A tryptophan near the C-terminus of this Verrucomicrobiales 8-oxo-dGTP diphosphatase marks the binding site, a small hydrophobic patch bordered by acidic side chains.

Target: MINVVCAVIQDDDGRVMACQRSEHQSHAGKWEFPGGKVETGEDPRDALRREIREELGCEIEVGDRLPEVKHDYGDVAICLIPFVCRLGEGAEPVPHEHAAVRWLEEGDFPSLDWAEADIPIWRHWIGGQ

Starting 74-residue minibinder: QRLSPVAYWQLKGLAWSLIRLQRRIAANGGSPEELAKFARISRRLHERARKHGFTEEELAAFVREQARELEAEQ

Backbone model:
Amino acid sequence: MINVVCAVIQDDDGRVMACQRSEHQSHAGKWEFPGGKVETGEDPRDALRREIREELGCEIEVGDRLPEVKHDYGDVAICLIPFVCRLGEGAEPVPHEHAAVRWLEEGDFPSLDWAEADIPIWRHWIGGQ
Amino acid sequence: QRLSPVAYWQLKGLAWSLIRLQRRIAANGGSPEELAKFARISRRLHERARKHGFTEEELAAFVREQARELEAEQ
């Protein structure tokens, strides 16, 4: 089981960031919440800040943990741990690794081709539970 | 009003945006862009609160609580 953190990043309007995987990555073209693997001995929130800095070139404020998603790809199983986040003041994210970044309204989530593990996260978010 | 953790964070995010913007407008008089953003965020906050059954009084209390929390962190 590999621990992966991801960020549900809100802007000032309450929209949520989604990132599209590039053609040079596995699962090319799929949409995801940005994040990455937690390294050995690393605090999950620190891992998330590191990953966002690498992927988007910006700082985030990391809030509460959301319910995790366990997903079995067959040859590897992941525990995807989402955190509620906000952009740091003045942050201007730049997709260093992703093909695209979008800020989603509530109705936009179903229209994207999401990575399978990320679907329960956005369904929970828009379900208002 | 009972709030799920997700609903709480959604409302908190909008409330904090609104509070921070109000303080900037109060300090500098507000540009047309800032005033338009304030109206937009206020509308979105009220719409989200209404979905969760908030009265205007309950929303006002929620925002006051968030203002106190924001002050304590800054």

The structures and binding changes here all come from computer prediction, with nothing measured at the bench. Each candidate is built on the best design so far, called the template. Substituted residues belong to the binder, and the partners they touch belong to the target.

## Candidate 1: W9Q

W9, in the binder's first helix, lies against target G63, D64 and V84 and hydrogen-bonds to D64. Should the binder carry W9Q, its affinity is predicted to rise. Glutamine keeps that bond and also reaches the target's tryptophan, W125, so a slimmer polar side chain seems to fit better. This becomes the template.

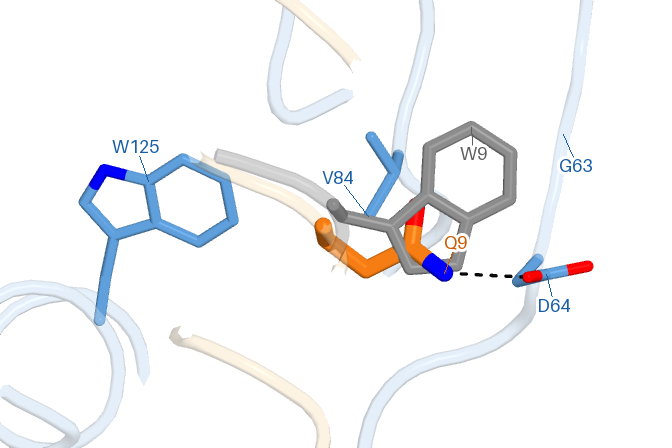
W9Q beside target G63, D64, V84 and W125, with the old side chain gray, the new one orange and target residues blue. Only one of the repeated predictions is pictured each time, with dashes for its possible hydrogen bonds; the description keeps to bonds found in a majority of the models.

## Candidate 2: V6Y+Q9R

V6, also in helix 1, touches target H124, W125 and G128, while Q9 meets D64, V84 and W125. This variant's predicted affinity decreases. Y6 extends to L66, P67 and I121, and R9 forms a salt bridge with D64 but leaves W125. The added reach may not repay the disturbed packing.

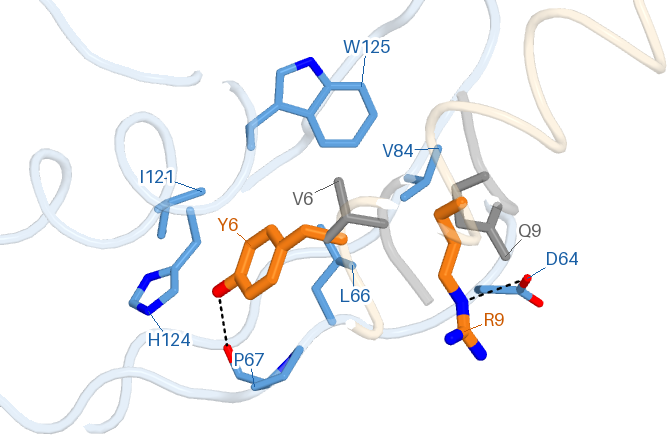
V6Y+Q9R with target D64, L66, P67, H124 and W125.

## Candidate 3: S4G+A7E

S4, in the leading loop, hydrogen-bonds to the backbone of target G128, which A7 only grazes. Carrying both substitutions, the binder is expected to interact far more weakly than the template. No reliable pose emerges. Glycine lacks serine's hydroxyl and glutamate brings negative charge toward an acidic target, so either could be responsible.

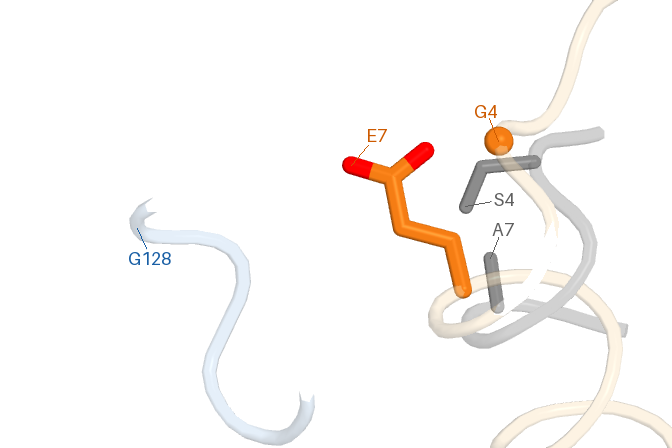
S4G+A7E near target G128.

## Candidate 4: V6H+Q9V

Consider V6H+Q9V, replacing two residues that rest on target W125. Relative to the template, modelled affinity is lowered. H6 adds L66 and P67, while V9 keeps glutamine's packing partners but cannot hydrogen-bond to D64, a plausible cost.

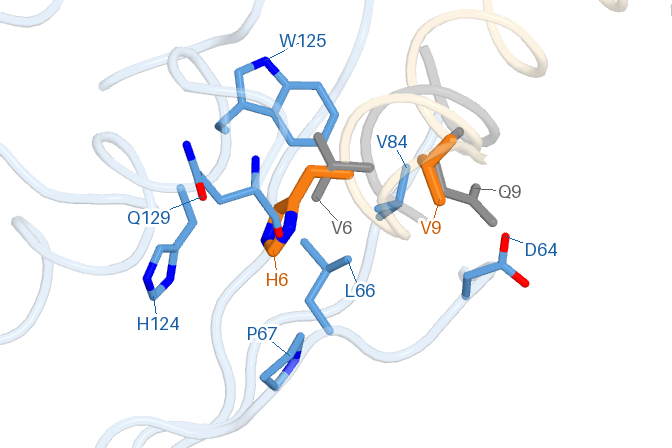
V6H+Q9V with target D64, L66, P67, V84 and W125.

## Candidate 5: Q9Y+W16R+S42D

Q9 bonds to target D64, W16 leans on R86, and S42 in helix 2 has no steady partner. With all three replaced, affinity is predicted to fall sharply. Y9 still packs but loses the D64 bond, and neither R16 nor D42 engages the target. Repulsion between R16 and target R86 may contribute.

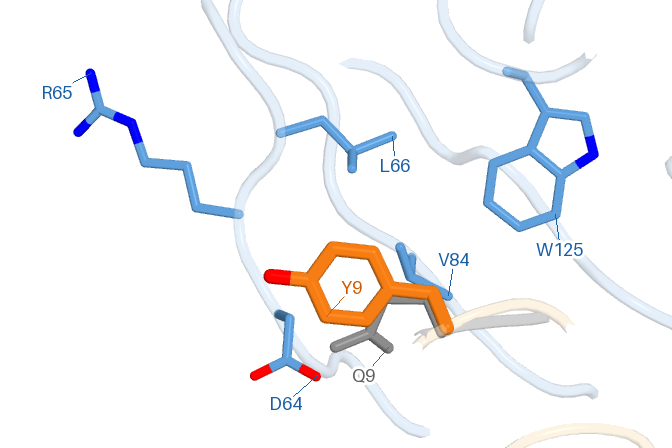
Q9Y among target D64, L66, V84 and W125.

## Candidate 6: Q1N+V6G+R24K

Q1 makes no lasting contact, V6 sits on target H124 and W125, and R24 pairs with E89. The variant's computed affinity is roughly maintained, and the template stays. The E89 bridge and most packing at position 6 disappear, but the binder shifts and its S4 and A7 bond to the H124 backbone, perhaps compensating.

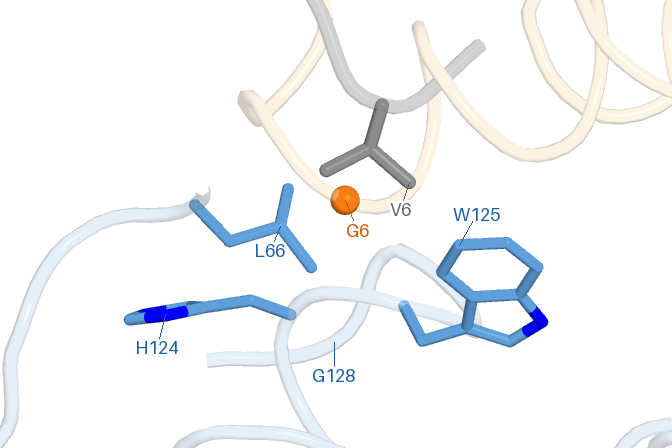
V6G beside target L66, H124, W125 and G128.

## Candidate 7: Q10N+R48A

Binder Q10 hydrogen-bonds to the backbone of target W125, and R48 in helix 2 pairs with E106. With both shortened, the modelled interaction is weaker than the template's. N10 keeps its bond, but A48 cannot form the bridge, and in the shifted pose binder Q9 leaves W125. Either loss could matter.

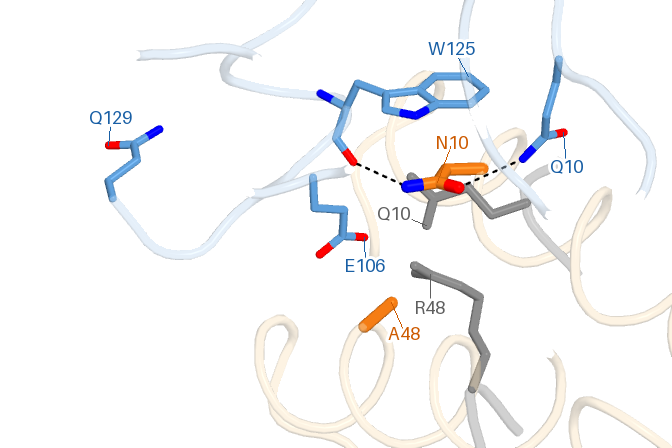
Q10N+R48A with target Q10, E106, W125 and Q129.

## Candidate 8: V6L+K51E

Take V6L+K51E, where V6 nestles against target H124 and W125 and K51 just brushes E106. Predicted affinity is greatly lowered, with no dependable pose. Glutamate near E106 suggests repulsion, though the larger leucine may also fit poorly.

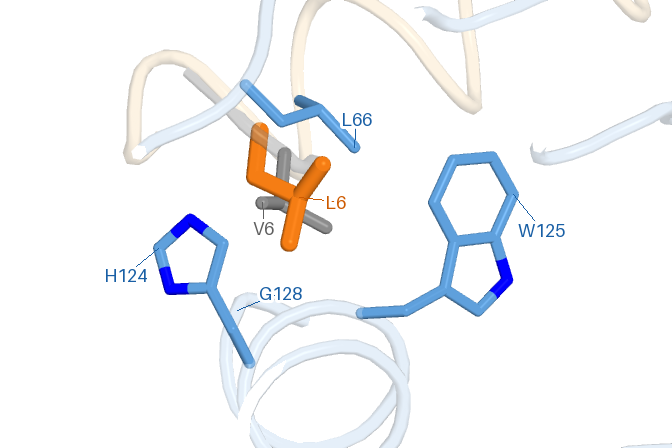
V6L near target L66, H124, W125 and G128.

## Candidate 9: P5L+R24K

P5, at the start of helix 1, has no steady partner, while R24 bridges to target E89. Should the binder carry this pair, its affinity is expected to rise. L5 now rests on L66, and K24 makes no stable contact, so new hydrophobic packing is the likelier explanation. Both substitutions enter the template.

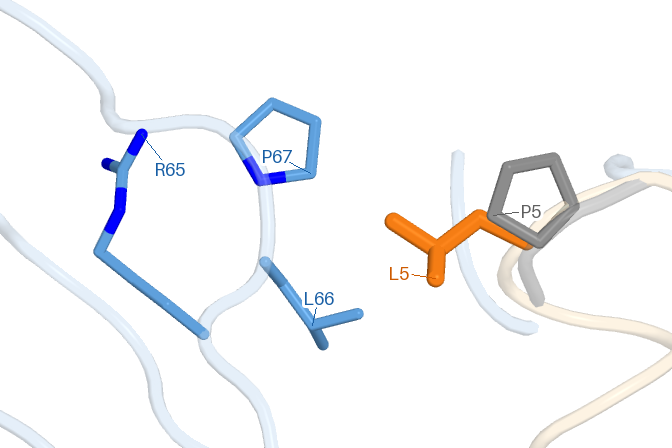
P5L beside target R65, L66 and P67.

## Candidate 10: S4T+V6G

S4 bonds to the backbone of target G128, and V6 touches H124, W125 and G128. The variant's modelled affinity decreases. Both new residues hydrogen-bond to H124, but valine's packing is gone, and binder W16 and H52 leave R86 and Q129. The new bonds apparently fall short of covering those losses.

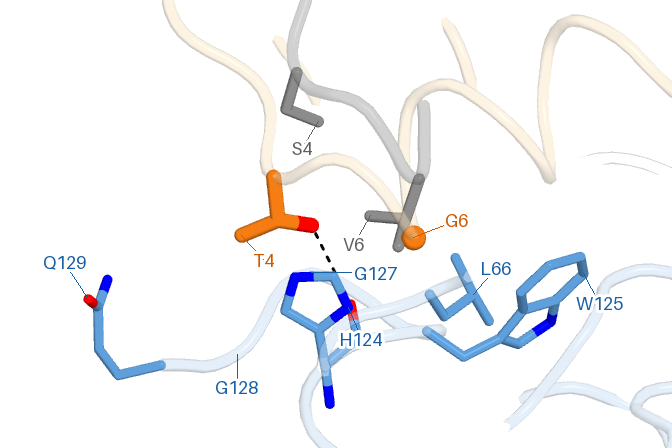
S4T+V6G with target H124, W125, G128 and Q129.

## Candidate 11: A7H+S17R+H52S

A7 skims target G128, S17 hydrogen-bonds to R86 and the D12 backbone, and H52 touches Q129. Carrying these substitutions, the binder forms a far weaker predicted interaction and cannot be placed with confidence. A long cation probably suits serine's spot beside R86 badly, though its effect is not isolated.

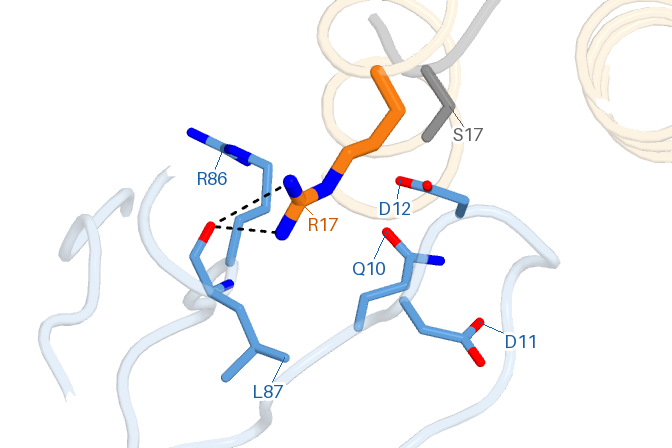
S17R near target D11, D12 and R86.

## Candidate 12: L14K+K51N

Consider L14K+K51N, with L14 lying on target D13 and K51 now paired with E106. Computed affinity drops far below the template's. K14 bridges to D12, N51 loses E106, and the binder shifts, taking its V6 off H124. The new salt bridge may come at the expense of the original fit.

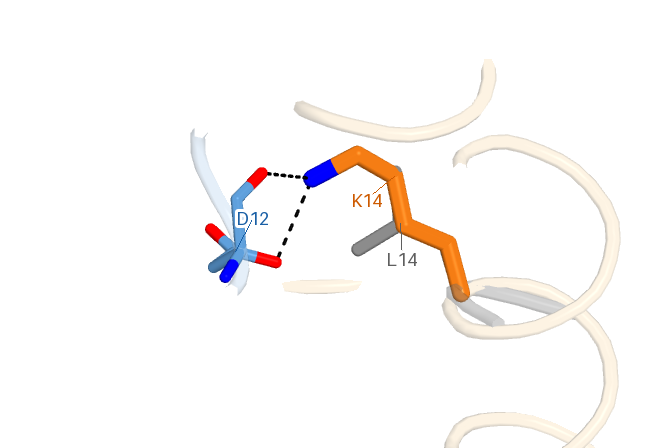
L14K beside target D12, with the old binder laid onto the new pose.

## Candidate 13: L5Y+Q10Y+S17P

Binder L5 touches target L66, binder Q10 bonds to W125, and S17 bonds to D12 and R86. If all three change, affinity is predicted to fall steeply. Y5 finds a hydrogen bond to the R65 backbone and Y10 one to E106, but the original bonds vanish. Proline in mid-helix probably also distorts the backbone.

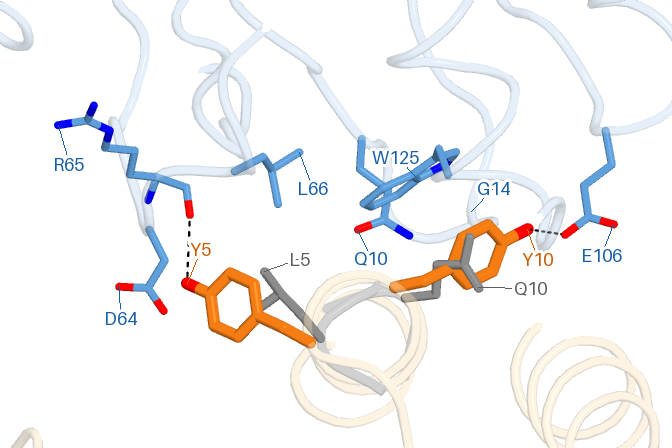
L5Y+Q10Y with target R65, L66, E106 and W125.

## Candidate 14: L5W+S17Q+R20W

L5 meets target L66, S17 links D12 and R86, and R20 pairs with E61. This variant's expected affinity decreases greatly. There is no trustworthy pose to explain why, but crowding and the removal of arginine's charge are reasonable guesses.

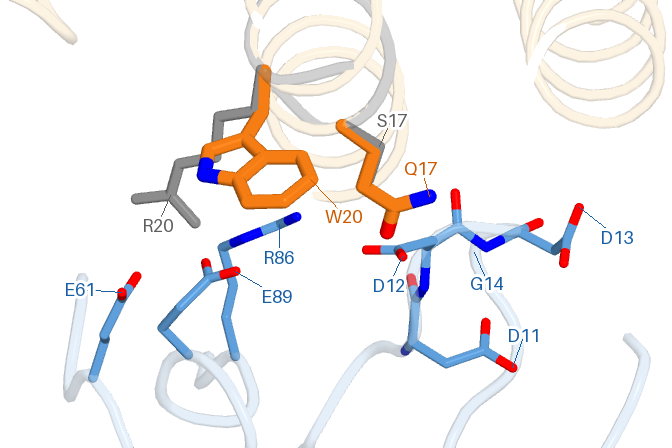
S17Q+R20W near target D12, E61 and R86, with the variant laid onto the earlier design's pose.

## Candidate 15: L14W+R40S+K51E

L14 rests on target D13, while R40 and K51 bridge to D13 and E106. With these replaced, the modelled interaction is much weaker than the template's. The binder docks differently, with W14 on D12 and both bridges gone. Stripping positive charge from helix 2 likely undermines its match to this acidic edge.

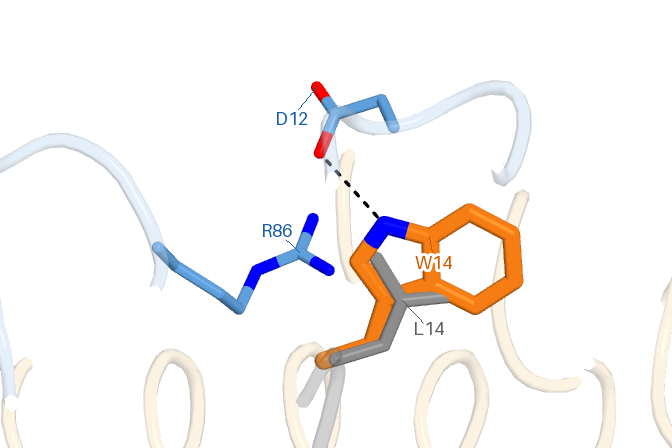
L14W with target D12 and R86, the old binder laid onto the new pose.

## Candidate 16: V6G+L21A+R48K

Take V6G+L21A+R48K, where V6 contacts target H124, W125 and G128, L21 has no steady partner, and R48 pairs with E106. Predicted affinity is raised, and all three substitutions join the template. K48 keeps the bridge, G6 hardly contacts the target, and binder L5 and L14 gain P67 and G14. The helix may settle more snugly, but V6G also appears in a neutral and a weaker candidate, so any benefit seems to depend on context.

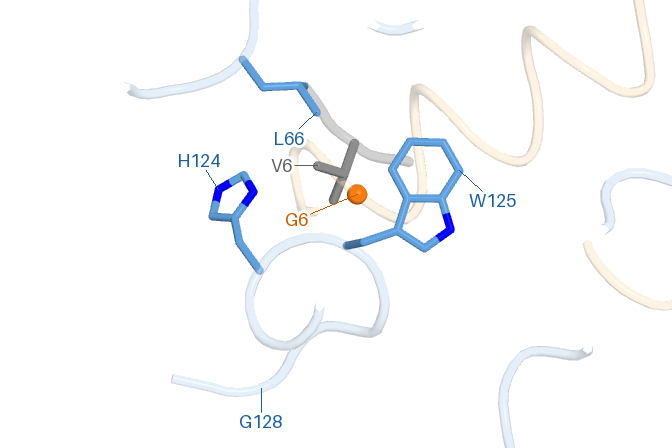
V6G with target L66, H124, W125 and G128.

## Candidate 17: L5P+H52F

L5 now covers target L66 and P67, and H52 has no stable contact. Should the binder carry L5P+H52F, its affinity is expected to fall. Proline keeps only P67, and F52 merely grazes I126 and G127. This again suggests that packing on L66 is valuable.

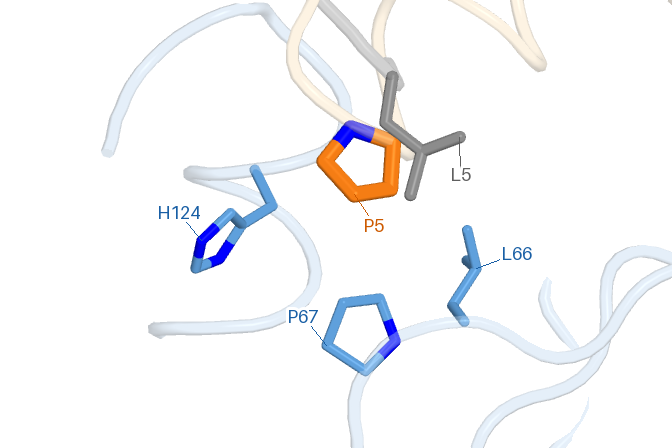
L5P beside target L66, P67 and H124.

## What the target wants

The best design is candidate 16, carrying P5L+V6G+W9Q+L21A+R24K+R48K, and it is predicted to bind far better than the start.

Final sequence: QRLSLGAYQQLKGLAWSLIRAQRKIAANGGSPEELAKFARISRRLHEKARKHGFTEEELAAFVREQARELEAEQ

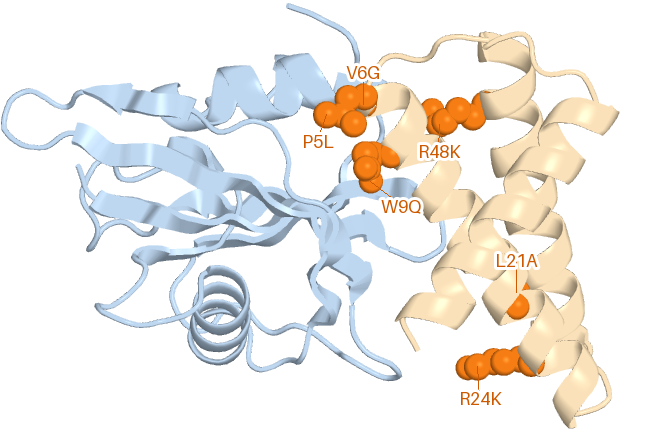
The final complex, with the target pale blue, the binder pale orange and side chains that differ from the start as orange spheres.

Along helix 1, the predictions favor leucine at position 5 against target L66 and P67, and glutamines at 9 and 10 that flank W125 and hydrogen-bond to D64 and the W125 backbone. Only W9Q is tested alone, so the other preferences are inferred from combinations. Position 6 does best small, as valine or, in a suitable context, glycine. Further along, the favored design keeps binder L14 on target D13, W16 on R86, and a compact S17 between D12 and R86.

Around this core, the predictions favor positive charge. Binder K12, R20 and K24 pair with target D64, E61 and E89, while helix 2 offers K37 to D12, R40 to D13, R44 to E105, and K48 and K51 to E106. They disfavor combinations that put bulk at position 6, a large residue or proline at 17, or neutral or acidic residues in place of the helix 2 cations.